The target is a DUF4180 domain-containing protein from Streptomyces, and the sequence shown may be a single domain of it.

Target sequence: MTADAVLPLHGVPALVCAPGGPPLAGRRGALDLIGRAMAGGAGLVVVPVDRLGEDFFSLRTGVAAGIAGTFADQGVRLAIVGDVSPRLAASTSLRDFVEAADHEGRIVCAGSFPTLAARLTPLP

Starting binder, an 82-residue minibinder: SFRALREAMLRVMLTMFSDLDLDDPEIREEQRELMRKADRMIERARRRGEENPETEEQIMLRFLDPLWEALRRAREIERRRQ

The two are predicted to dock like this:
Amino acid sequence: MTADAVLPLHGVPALVCAPGGPPLAGRRGALDLIGRAMAGGAGLVVVPVDRLGEDFFSLRTGVAAGIAGTFADQGVRLAIVGDVSPRLAASTSLRDFVEAADHEGRIVCAGSFPTLAARLTPLP
Amino acid sequence: SFRALREAMLRVMLTMFSDLDLDDPEIREEQRELMRKADRMIERARRRGEENPETEEQIMLRFLDPLWEALRRAREIERRRQ
Repeated sequence: MTADAVLPLHGVPALVCAPGGPPLAGRRGALDLIGRAMAGGAGLVVVPVDRLGEDFFSLRTGVAAGIAGTFADQGVRLAIVGDVSPRLAASTSLRDFVEAADHEGRIVCAGSFPTLAARLTPLP
Repeated sequence: SFRALREAMLRVMLTMFSDLDLDDPEIREEQRELMRKADRMIERARRRGEENPETEEQIMLRFLDPLWEALRRAREIERRRQ
């Protein structure tokens, strides 16, 4: 059972994932969230930082790249909301990965929902 | 309308709390405190709306952060009971 909900964020339908749900650990978990988002008419999945496992933040595991690639392949955007600052301060390679994914429009990171919404710019 | 906004906030909270032990009085208190915050946010938006109106979506966005925090506290309550 999942407590995730589809709701509009700044006019963008999104699957908003509840804290404390199953960790987003790899391709299978990503496809499950994407499938639920698409079934609800959402092209965006919003994941709290606390649903990301330690392997996500360790780039050598390939978990972050695998998840980002799965979202990109399905044409669904991923947003991560929460305090990622300690992780980014501790890892230059993670910072570079997140910046690259953001520039490619695949992943958006924000510390809060209002900040996330400010980064979600609808294209004409 | 603000009544429709409050109903939407309540529905989102009930959805996201749906897998928690809602017979637990500490978890119910988290829900009540969250809805008190929602009512204060709506009242503040009503008072400001004459000069700088916020959309209902903007108010909902500001509600989602405390909603997630209330859920984190509720999950911690359940964890401590194991």

The site combines hydrophobic strand residues (L7, V16, P48, V81), a helix carrying F113, P114 and A117, and loops that include H10, P19 and D50. The binder meets it mainly with its third helix, assisted by its first.

All structures and binding outcomes here come from computation, not measurement. Each design makes replacements in the parent sequence, the best binder up to that point, and is compared with it.

What does L71A+R72E do? Prediction: binding is weaker. Both positions, in the third helix, still touch the target's P19. However, R72 forms a salt bridge with target D50, whereas glutamate puts a like charge beside it. Repulsion is a plausible cause, though the smaller alanine may contribute.

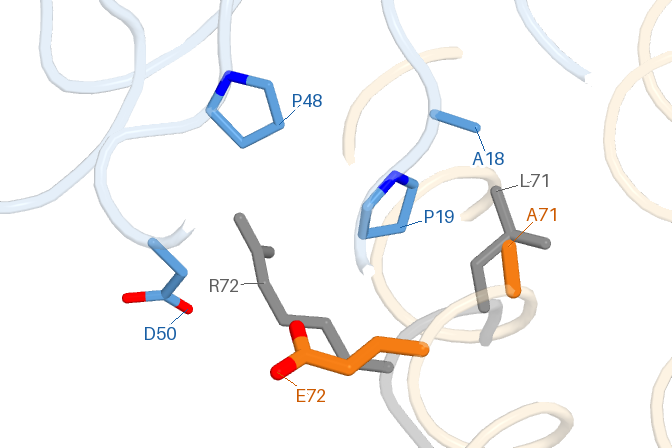
L71A+R72E near target P19 and D50, with old side chains in gray, new ones in orange and target residues in blue. Each close-up shows one of several predicted models, with close polar atoms joined by dashes; the text goes by what most predictions agree on, which may be fewer bonds.

How does R72Y fare? Prediction: it is expected to hurt. Tyrosine lies against the target's P19 and D50 but cannot form a salt bridge. Even without repulsion, losing the positive charge appears costly.

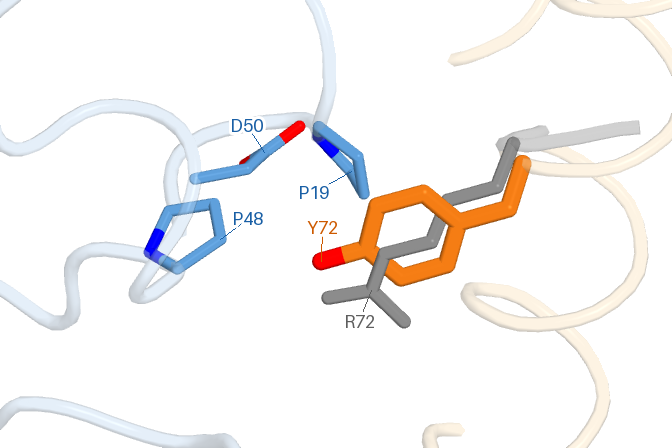
R72Y beside target P19, P48 and D50.

What happens with L61F+D65F? Prediction: binding is far weaker. In the parent, L61 packs against target L9, F113 and A117, while D65 touches S112 and hydrogen-bonds to the F113 backbone. Phenylalanine adds bulk and cannot make that bond, but the variant has no reliable modelled placement, so the cause is uncertain.

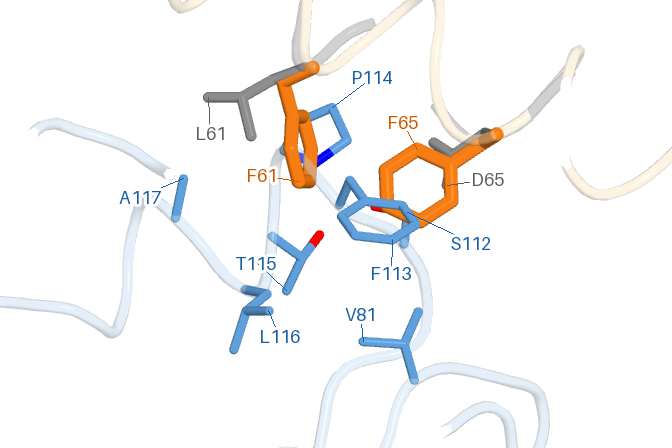
L61F+D65F laid onto the earlier design's pose, near target S112, F113 and A117.

What about T15Q, in the first helix? Prediction: it is expected to help. Threonine only grazes the target's A3, D4 and A5. The longer glutamine rests on A5 and hydrogen-bonds to the D4 backbone, so reach and a polar tip probably explain the gain. T15Q joins the parent sequence.

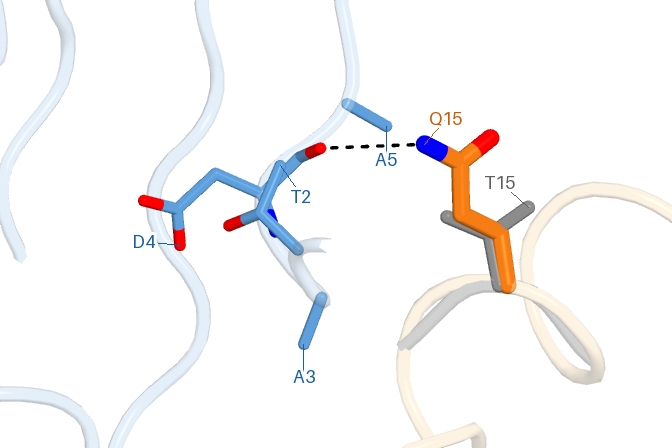
T15Q with target T2, A3, D4 and A5.

Where does M16F+R75E lead? Prediction: the pair greatly impairs binding. M16 sits on target V16 and A18, and phenylalanine spreads onto A3, D4, A5 and L7 as well. At binder position 75, a hydrogen bond to the target backbone moves from P19 to G20. Meanwhile, binder Q15 loses its bond to D4 and L61 loses contact with F113, suggesting a disturbed fit.

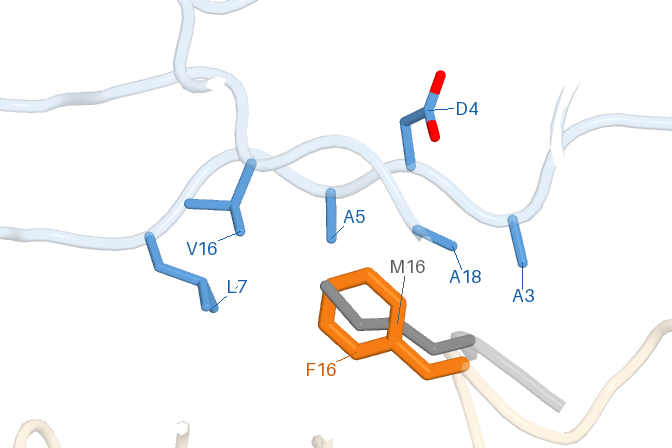
M16F, one replacement of the pair, among target A5, L7, V16 and A18.

What is the effect of R62W? Prediction: binding is stronger. Both side chains merely brush the target's P114, so direct contact explains little. Nearby, binder M60 now meets target L7 and L61 meets P114, so the third helix may sit more snugly. R62W is carried forward.

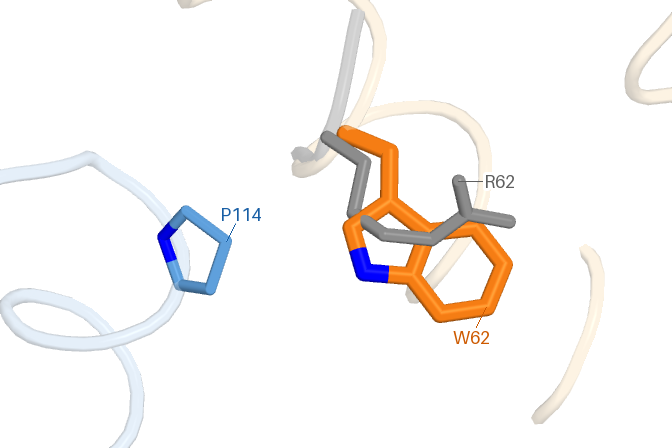
R62W next to target P114.

How does R72V compare? Prediction: it is expected to hurt a great deal. Valine keeps the contact with target P19 but gives up the D50 salt bridge. Binder M16, M60 and L61 also lose packing contacts. Valine's poor fit to helices may compound the missing charge.

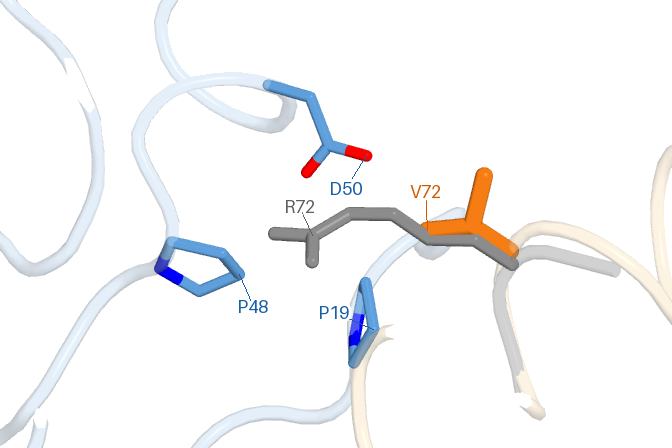
R72V near target P19, P48 and D50.

What comes of D19V+L64Y? Prediction: binding is much weaker. In a binder loop, valine packs against target T2 and A3, where aspartate hardly reached A3. Tyrosine keeps leucine's contacts with target L7 and F113, adds L9 and hydrogen-bonds to the P8 backbone. Yet binder Q15 loses its bond to D4, and M60 leaves L7. The new contacts may displace better ones, though neither replacement can be singled out.

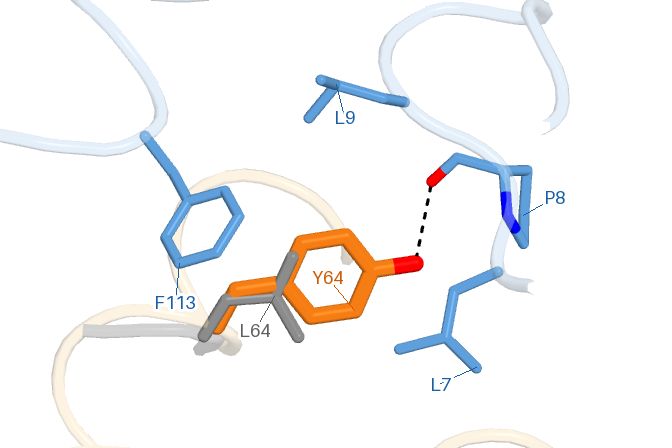
L64Y, one replacement of the pair, with target L7, P8, L9 and F113.

And M16W+D65N? Prediction: together they severely impair binding. No dependable bound arrangement emerges. Tryptophan may be too large for methionine's place on target V16 and A18. Alternatively, asparagine may be a poor substitute at the start of the target's F113 helix, where exposed backbone NH groups tend to suit aspartate's negative charge.

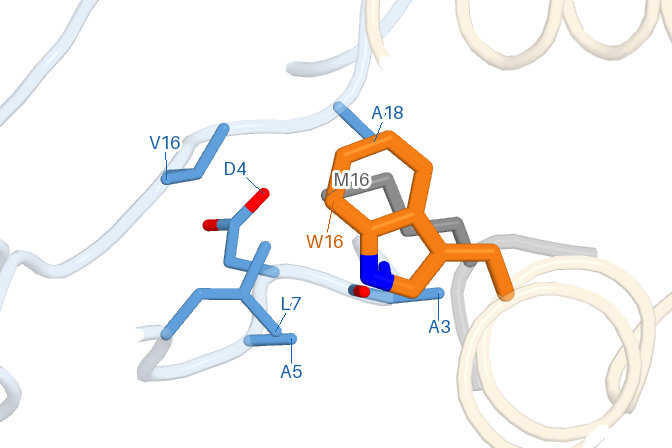
M16W, one replacement of the pair, near target L7, V16 and A18.

What does L61I change? Prediction: binding stays about the same. Isoleucine keeps leucine's contacts with target F113, P114 and A117 and adds H10. This patch seems to accept either medium-sized hydrophobic side chain. The parent keeps leucine.

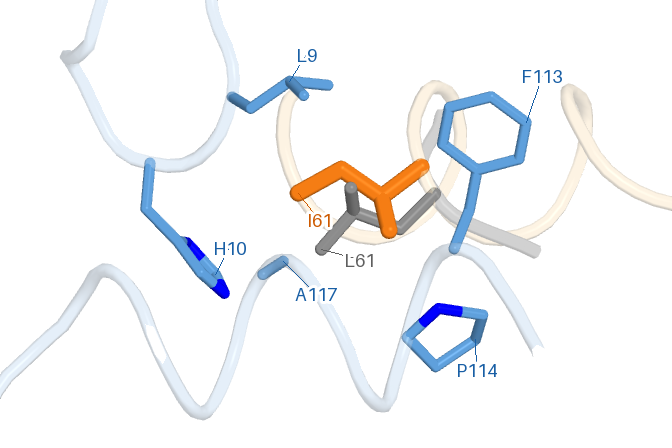
L61I with target H10, F113, P114 and A117.

How does Q15K do? Prediction: it neither helps nor hurts appreciably. Lysine hydrogen-bonds to the target backbone at T2 instead of D4, and lies along A3, D4 and A5. It too is long with a hydrogen-bond donor at its tip, which may be what matters. Glutamine stays.

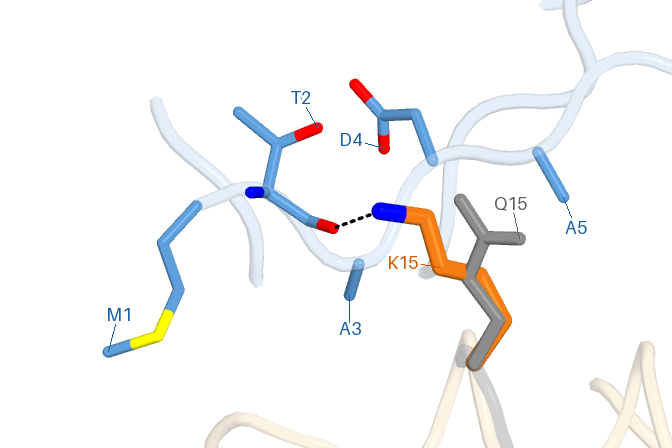
Q15K along target T2, A3, D4 and A5.

What follows from P66S+W68Y? Prediction: the pair improves binding. Tyrosine keeps tryptophan's packing on target V16, P19, P48 and F113, gives up V46 and V81, and hydrogen-bonds to the C17 backbone. Binder E57 also gains a hydrogen bond to target H10. Position 66 has no lasting target contact either way, but removing a proline could steady the third helix. This design alone cannot divide the credit, and both replacements enter the parent sequence.

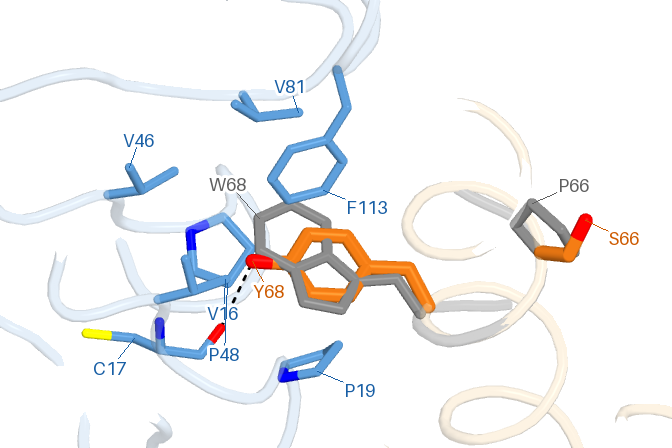
P66S+W68Y, with target V16, C17, P19, P48 and F113.

What about E57N, earlier in that helix? Prediction: binding is essentially unchanged. Glutamate hydrogen-bonds to both the backbone and side chain of target H10, while asparagine only rests against it. Binder E54 picks up a bond to H10, perhaps compensating. The parent retains E57.

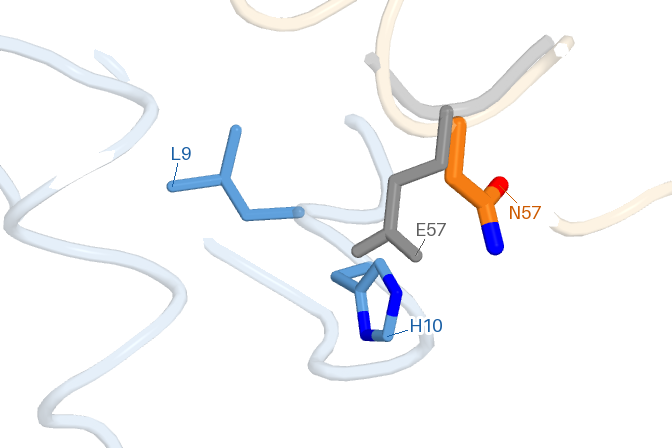
E57N beside target L9 and H10.

What does M16F do on its own? Prediction: it is expected to hurt. The ring keeps methionine's contacts with target V16 and A18 and adds A3, D4, A5 and C17. Touching more residues need not mean fitting better, and flexible methionine may follow this surface more easily than a rigid ring. M16 remains.

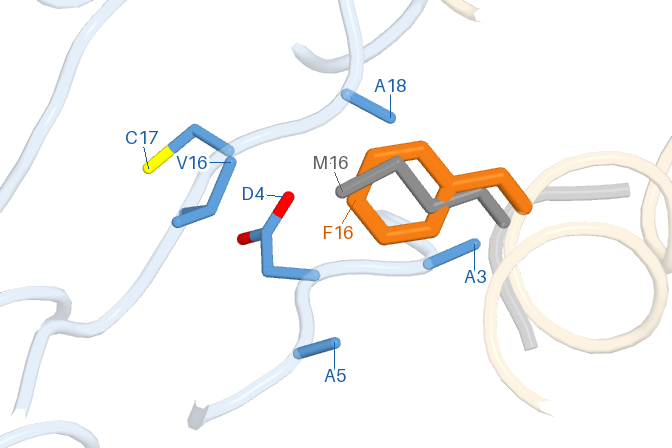
M16F among target A3, D4, A5, V16, C17 and A18.

How does W62Y turn out? Prediction: there is little difference in binding. In the current parent, tryptophan packs against target P114, and tyrosine does likewise. Aromatic faces often pair well with proline, and either seems adequate here. W62 is kept.

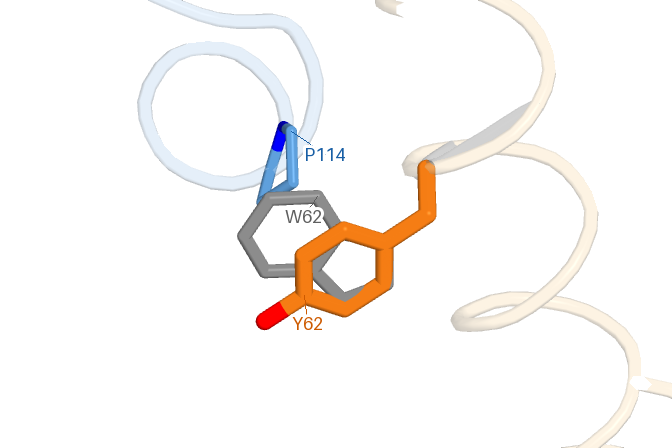
W62Y against target P114.

What happens with R75S? Prediction: binding holds roughly level. Arginine touches the target's G20, while serine makes no consistent contact. This edge of the interface apparently contributes little, and the parent is unchanged.

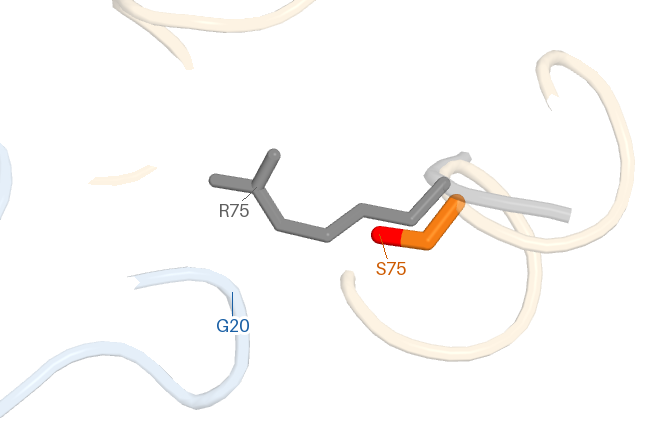
R75S near target G20.

What about the reversal Y68W? Prediction: binding is comparable. Tryptophan regains target V46 and V81 and also hydrogen-bonds to the C17 backbone. Since the two rings perform alike with S66 present, the earlier gain from P66S+W68Y probably owes more to removing the proline. The parent keeps Y68.

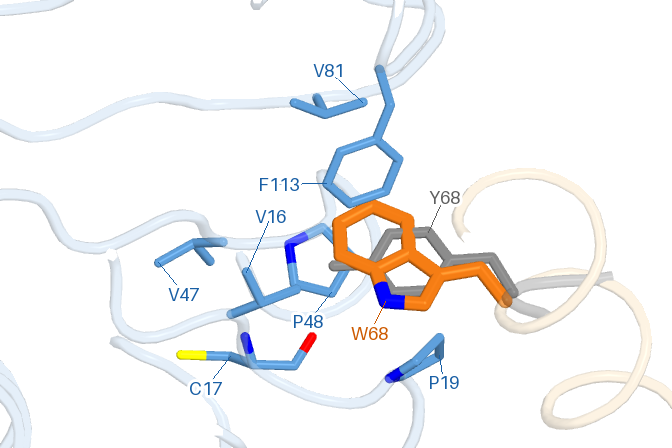
Y68W among target V16, C17, P19, P48, V81 and F113.

And E57D? Prediction: it has no clear effect on binding. The shorter aspartate loses the bond to the backbone of target H10 but still touches and hydrogen-bonds to the histidine. As with asparagine, that backbone bond looks dispensable. E57 stays.

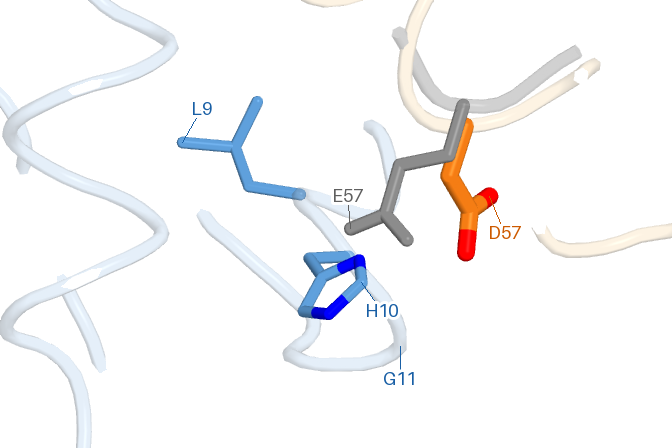
E57D near target L9, H10 and G11.

The best design overall is T15Q+R62W+P66S+W68Y. Its predicted binding is far stronger than that of the starting binder, and its interface is modelled with confidence.

Final sequence: SFRALREAMLRVMLQMFSDLDLDDPEIREEQRELMRKADRMIERARRRGEENPETEEQIMLWFLDSLYEALRRAREIERRRQ

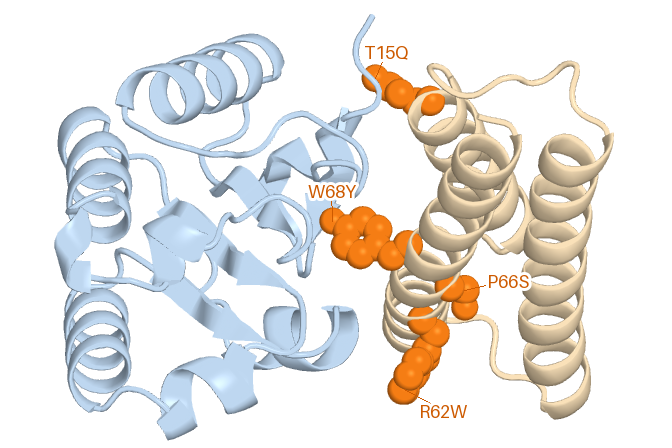
The final complex, with the target in pale blue, the binder in pale orange and side chains that differ from the start as orange spheres.

For this target, the predictions favor a hydrophobic core along the binder's third helix. It has tyrosine or tryptophan at 68 against target V16, P19, P48 and F113, leucine or isoleucine at 61, and leucine at 64. Tryptophan or tyrosine at 62 covers target P114, and serine appears preferable to proline at 66. In the first helix, flexible M16 rests on target V16 and A18.

Around that core, the predictions favor R72 paired with target D50, and a long hydrogen-bond donor at 15, glutamine or lysine, reaching the target's N-terminal backbone. D65, bonded to the target's F113 backbone, is best retained, although it was only replaced in pairs. Binder positions 57 and 75 are more forgiving.

The main things to avoid are losing the positive charge at 72 and placing an aromatic ring at 16. Rings at 61, 64 and 65 also warrant caution, since each appears only in a double replacement with far weaker predicted binding.